# Side-chain choices for a nanobody against serine acetyltransferase

The target was serine acetyltransferase from Gammaproteobacteria, possibly a single domain of it: MFFLLRDLSKKFFIGLLFSYFYRIYNIIYGASIPLEVDIPKSTIFPHGIHGIFISKNAVIGERVTIYQQVTIGSNQNKSHKMFGAPKVGNDCVIGVGAKIIGNITIGNNVNFGSNVSVARDVPNDITVIVGEHRFIER

The starting binder was a 117-residue nanobody (VHH): QLQLVESGGGLVQAGGSLRLSCTASGSTFSMGWFRQGPGKEREFVAYIYIREGLLYYADSVKGRFTISRDNAKNTLYLQMNSLKSEDTAVYYCAAIVDDSDDEPSVWGKGTRVTVSS

Predicted complex (target, then binder):
């Protein structure tokens, strides 16, 4: 009994130590991907986790591609109808710098272009991009 | 009541181009295009959320169709390039007039597009 309890305490201590290293790893890359979010092993980070922020309450589907500087974030306003974090379906591609914010559902096979900011549900099989720039003469 | 009037439909050969127009009689929060082919259910084509500046495209038309809007004229456009026979449909302009709505509430009468091989 004594040694079993000692070994379980060591596992708890080692688990705490690994969480500390994981936190440092995120800090080095300027990222925030909490252990609480279950990132599927099928997830692809083409340029690593640089600048990626994922809410602890987010749900990420299978075979999602997440480019650098992406935010999958919660709406923190408790009185807002979009309070909460996104659910992202399978086979999505989330382009550089895209923001997916709030209690919204993203379908399967959705492609987000660079720097889109989406706070609405998106059906399956959609591509979302930023519209054309306006050139205003000086 | 808000009215949407489409124009620009017609007969075109495969590989060709057409430009659809939709003029709104009043203010909208978002506008887009849907289509219904022979014997098919109505399907999403492209949509624009005006204030967000975001464009949404169905996979079947991405890269071939371009949605745009002239805010001064209250006119929505759909530039359709590289047309295929499967693009044959009646194209409907649709709009959301209340920002709280998730679905379009106002529809045009449609404009027919026929793509011949």
């Amino acid at each position: 009994m004594f040694f079993l309890l000692r070994d379980l305490s060591k596992k708890f201590f080692i688990g705490l130590l690994f969480s500390y290293f994981y936190r440092i790893y995120n800090i080095i890359y300027g990222a925030s991907i909490p252990l609480e979010v279950d990132i599927p092993k099928s997830t692809i980070f083409p340029h690593g986790i640089h600048g990626i922020f994922i809410s602890k309450n987010a749900v990420i589907g299978e075979r999602v591609t997440i480019y650098q500087q992406v935010t999958i974030g919660s709406n923190q306003n408790k009185s807002h109808k979009m309070f909460g974090a996104p659910k992202v379906g399978n086979d999505c591609v989330i382009g550089v710098g895209a923001k997916i914010i709030g209690n919204i559902t993203i379908g399967n096979n959705v492609n987000f272009g660079s720097n889109v900011s989406v706070a609405r549900d998106v059906p399956n099989d959609i591509t979302v991009i930023v519209g054309e720039h306006r050139f205003i003469e000086r | 009541q808000l009215q949407l009037v489409e124009s620009g439909g017609g007969l075109v050969q495969a590989g060709g181009s057409l430009r659809l127009s939709c003029t709104a009689s009043g203010s909208t929060f978002s506008m887009g295009w849907f289509r219904q082919g022979p014997g098919k259910e109505r399907e999403f084509v492209a949509y624009i959320y005006i204030r967000e500046g975001l464009l949404y495209y169905a996979d079947s038309v991405k890269g071939r169709f371009t949605i745009s809007r002239d805010n001064a004229k209250n006119t929505l456009y759909l530039q359709m390039n590289s047309l295929k026979s499967e693009d044959t449909a009646v194209y409907y302009c649709a709009a959301i007039v209340d920002d709280s709505d998730d679905e379009p509430s106002v529809w045009g009468k449609g404009t027919r597009v026929t793509v011949s091989s």

Residues are numbered sequentially along each chain, so the nanobody's positions do not follow an antibody scheme. All structures here were predicted, and every verdict on binding came from a computed assessment of their interfaces, with nothing measured.

The site centred on the target's I126–V130 strand and the loops around it. Binder residues G53, L55, Y57 and D59 ran alongside, making backbone hydrogen bonds to target G131, I129, T127 and D125, respectively. The binder's F44, L54 and Y56 rested against valines and isoleucine on the target, while its Y49 and E52 met target R120.

Each mutant carried one substitution in the binder and was compared with the running best, which at first was the starting design.

## The leucines along the target strand

L55→K came out far behind in the prediction. The leucine had lain against target I129 and G131 while its backbone bonded to I129, and with lysine the nanobody could no longer be placed reliably. Lysine can make the same backbone bond, so the likely problem was putting a flexible, charged side chain where a nonpolar one had covered an isoleucine.

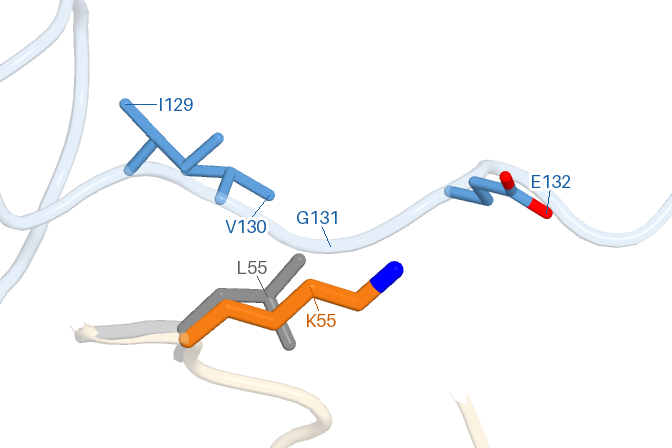
L55→K laid onto the earlier design's pose, with the old side chain in gray, the new one in orange and target I129, V130, G131 and E132 in blue. The close-ups each come from a single predicted structure, whose polar contacts are dashed; a bond that most other predictions lack is treated as absent in the text.

Next door, L54→D was predicted to bind much worse. Binder L54 had sat among target V116, V128 and V130, whereas the mutant had no dependable binding position. Valine side chains offer a carboxylate nothing to replace the water it loses on burial, which probably made aspartate a poor match. Both leucines stayed.

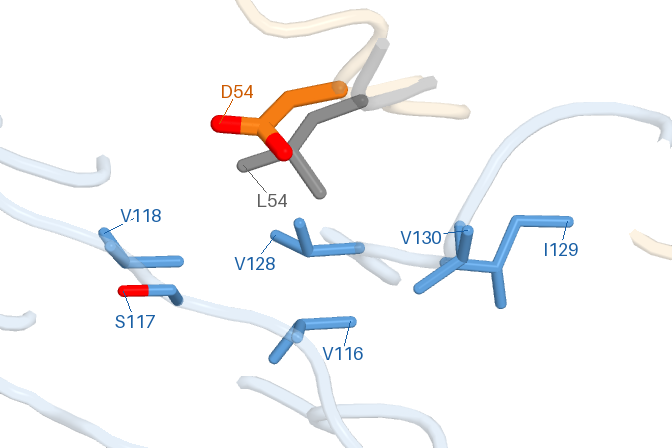
L54→D overlaid on the earlier design's pose, with target V116–V118 and V128–V130.

## CDR3 and the surface facing target R120

I96→T, in the binder's CDR3 loop, brought a large predicted loss and was dropped. The isoleucine had made no consistent contact with the target, yet the smaller, more polar threonine left the arrangement of the complex uncertain. The contacts did not explain this, although I96 may have helped hold the nanobody's own loop in shape.

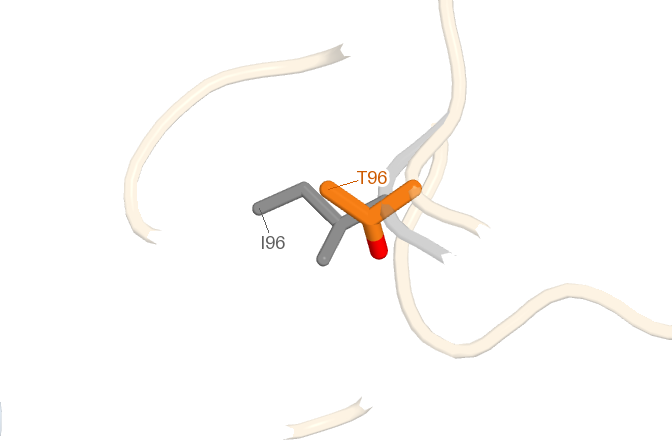
I96→T in close-up, with no target residue near enough to be drawn.

With Y49→K, the modelled interaction got far weaker. The binder's tyrosine had leaned against target R120, and no convincing complex emerged once it was replaced. An aromatic ring gives arginine a broad surface to rest on, while lysine offers a narrow chain and a like charge. Either difference could have mattered, and this mutant did not separate them. The starting design remained the running best.

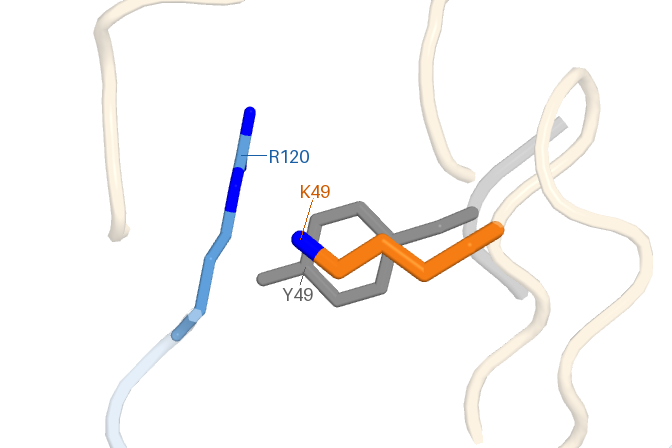
Y49→K beside target R120.

## The loops at target G131 and R120

G53→N came out ahead in the prediction. Glycine had contributed only a backbone hydrogen bond to target G131. Asparagine kept that bond, added a hydrogen bond from its side chain to the G131 backbone, and settled against the same residue. A target glycine leaves its backbone accessible, and the short amide seems to have taken advantage of that. N53 was carried forward in the new running best.

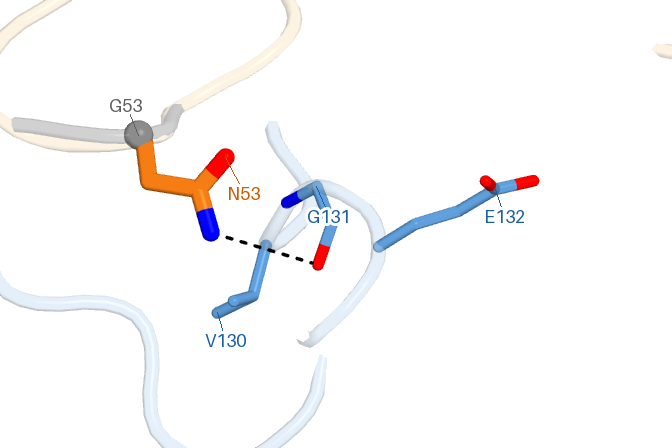
G53→N with target V130, G131 and E132.

On that background, F29→Y gave a predicted gain. The phenylalanine had had no lasting contact with the target, but tyrosine, which differs only by a hydroxyl, formed a hydrogen bond to target R120. A salt bridge from binder D99 to R120, present before this substitution, disappeared. The exchange was apparently worthwhile, perhaps because the ring could keep its place while presenting a new polar group. The running best now carried both Y29 and N53.

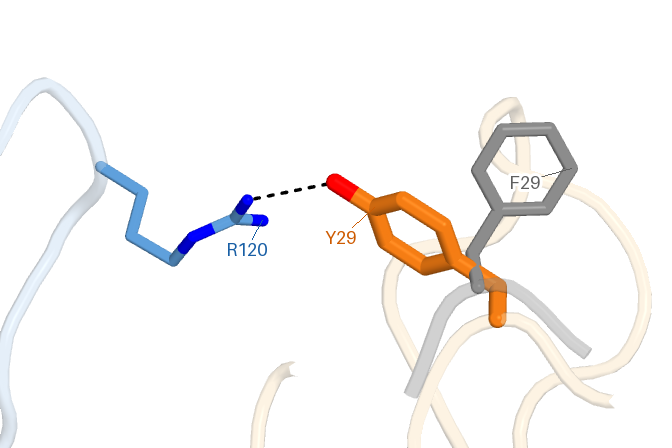
F29→Y next to target R120.

## The nonpolar faces of the strand

The L55→I mutant was predicted to bind worse, so leucine was retained. Isoleucine preserved the backbone bond to target I129 and still touched I129 and G131, leaving no lost contact to account for the result. Its branch lies closer to the backbone than leucine's, which may have made the fit less comfortable despite the same size and similar chemistry.

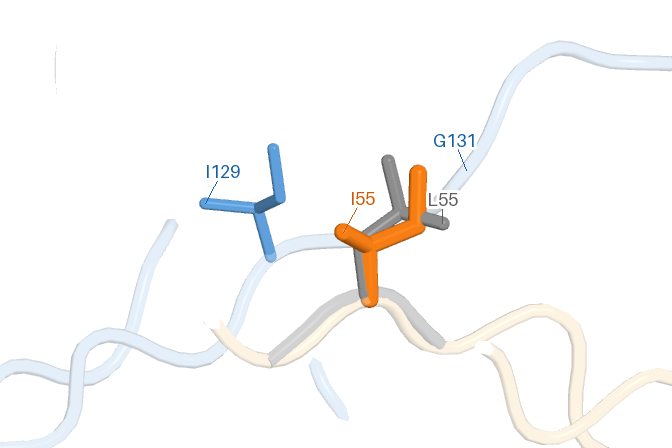
L55→I with target I129 and G131.

Y56→F left the modelled interaction essentially unchanged. Like the tyrosine, phenylalanine lay against target V122, I126 and V128. It also reached target R120, while binder L54 lost touch with target V130. This suggested that the ring did most of the work at position 56 and that the hydroxyl was dispensable. With no clear advantage to the substitution, the running best kept Y56.

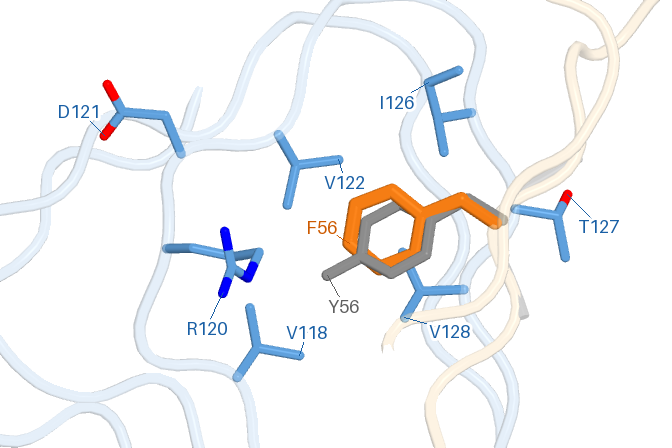
Y56→F among target V118, R120–V122 and I126–V128.

At the same position, Y56→R fell far behind in the prediction and was discarded. The ring's contacts with target V122, I126 and V128 gave way to a complex that could not be modelled with confidence. Taken with the phenylalanine result, this pointed to a need for a nonpolar surface here. Arginine is also large and has a flat end, but its charge is costly to bury among such residues.

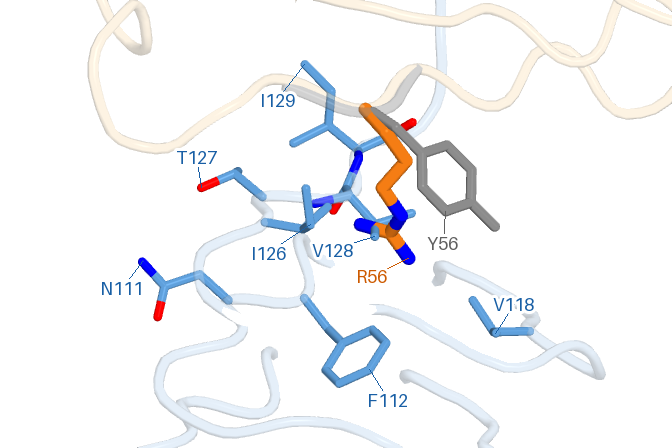
Y56→R superposed on the earlier design's pose, with target N111, F112, V118 and I126–I129.

## The strand's end near target V130 and G131

The reversion N53→G produced a large predicted loss. In the running best, the asparagine by now hydrogen-bonded to the backbones of both target G131 and E132, as well as resting against G131. Glycine retained only the bond between the two main chains. The loss was more pronounced than the original gain, possibly because the E132 bond was now also at stake. N53 stayed in place.

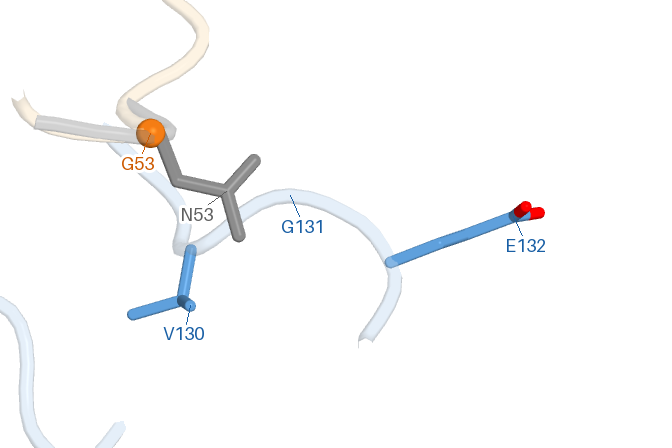
N53→G alongside target V130, G131 and E132.

L54→F made the modelled interaction much weaker. At this stage the leucine touched target V116 and V130, and phenylalanine kept both neighbours while also reaching target S117. Touching more of the target therefore did not amount to a better fit. The contacts alone gave no explanation, but a wider, rigid ring may have sat awkwardly so close to the paired backbones. Leucine was kept, having fared better than both a charged and an aromatic replacement.

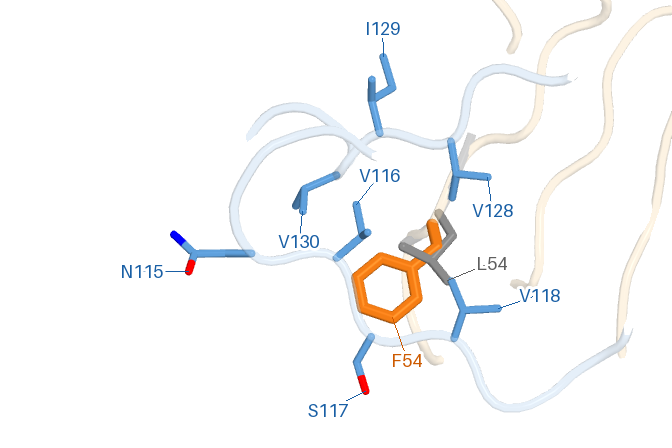
L54→F with target N115–V118 and V128–V130.

## Around target R120 and the base of CDR3

Y49→R came out about level with the running best in the prediction. Arginine still lay against target R120, as the tyrosine had, although this brought two positive charges close together. Elsewhere, binder D99 gained a salt bridge and a backbone hydrogen bond to R120, and binder Y29 lost its bond to that residue. These shifts may have roughly cancelled, and Y49 was retained.

This also showed that positive charge alone was an inadequate explanation for the lysine result. Arginine's flat guanidinium group can stack on another arginine, somewhat as a ring does, whereas lysine has no such face. That reading remained tentative because lysine had been tried before Y29 and N53 were present.

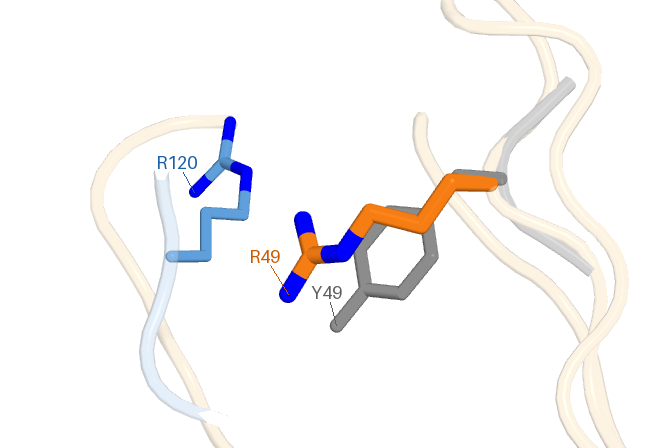
Y49→R beside target R120.

The S105→L mutant was predicted to bind far worse and was not taken forward. The serine, near the end of the binder's CDR3, had had no persistent partner on the target, yet leucine left the nanobody without a reliable placement. As at binder position 96, direct contacts offered no answer. A bulky nonpolar group might have altered how the loop sat against the rest of the nanobody.

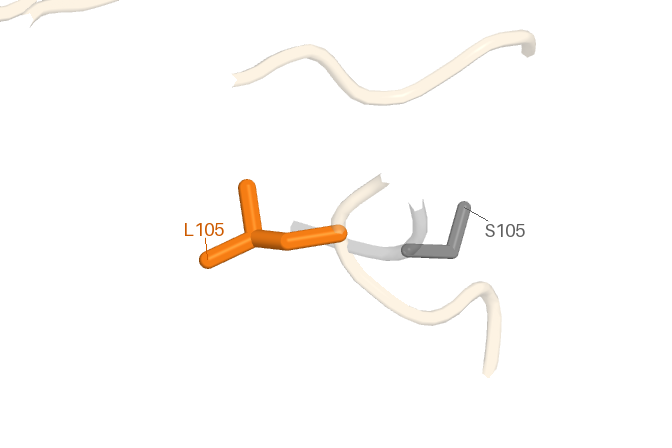
S105→L laid onto the earlier design's pose, with no target residue close enough to show.

## The backbone of target G131 and E132

For N53→L, the predicted loss was large. Asparagine had bonded to the backbones of target G131 and E132, and with leucine no well-defined complex was obtained. The two side chains are similar in size and branching, but leucine's cannot form hydrogen bonds. Filling the space was apparently not enough, and the running best kept its amide.

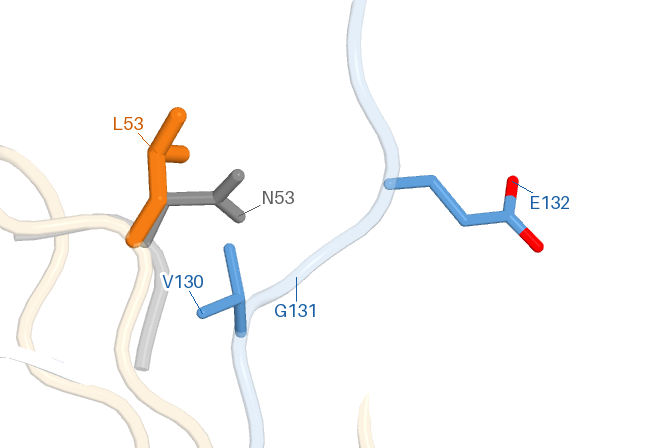
N53→L near target V130, G131 and E132.

N53→S ended up far behind in the prediction and was also set aside. Serine held the main-chain bond to target G131 but lost asparagine's side-chain bonds to G131 and E132, along with its close fit against G131. That left the same contact glycine had made. Serine's hydroxyl probably lacked the reach or geometry of the amide, so polarity alone did not suffice either.

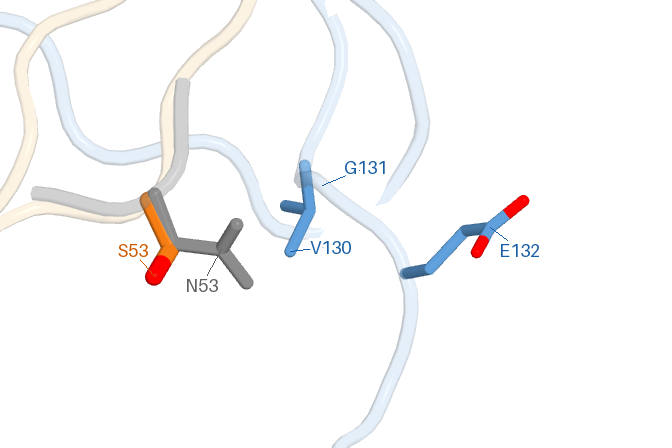
N53→S with target V130, G131 and E132.

## The interface as a whole

The best design overall combined F29→Y and G53→N: QLQLVESGGGLVQAGGSLRLSCTASGSTYSMGWFRQGPGKEREFVAYIYIRENLLYYADSVKGRFTISRDNAKNTLYLQMNSLKSEDTAVYYCAAIVDDSDDEPSVWGKGTRVTVSS

It was predicted to bind far better than the starting nanobody, and its interface was modelled with confidence.

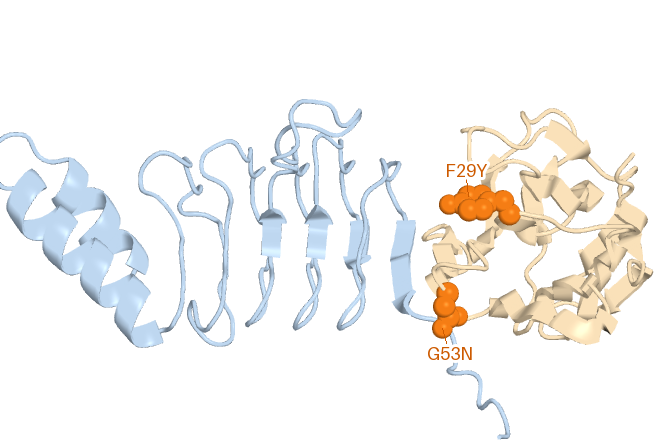
The whole final complex, with the target in pale blue, the binder in pale orange and the side chains from F29→Y and G53→N as orange spheres.

The predictions favored a binder that paired its backbone with the target's strand, through binder positions 53, 55, 57 and 59, and covered the adjacent nonpolar surface with well-fitting side chains. That meant leucine at 54 against target V116 and V130, leucine at 55 against target I129, and tyrosine or phenylalanine at 56 against target V122, I126 and V128. Binder F44, Y57 and K62 added contacts along the strand, though they were never varied.

At the edges, the predictions favored polar groups with the reach to make specific hydrogen bonds: asparagine at binder position 53 for the backbone of target G131 and E132, and tyrosine at binder position 29 for target R120. That arginine also formed a salt bridge with binder E52 and accepted a flat neighbour at binder position 49, either tyrosine or arginine.

The choices to avoid, as modelled, were the charged residues tried at binder positions 54–56, lysine at 49, and glycine, serine or leucine at 53. Even nonpolar swaps were disfavored, plainly for isoleucine at 55 and heavily for phenylalanine at 54. The predictions also favored keeping binder I96 and S105, where the substitutions tried were costly even though neither residue had a regular contact with the target.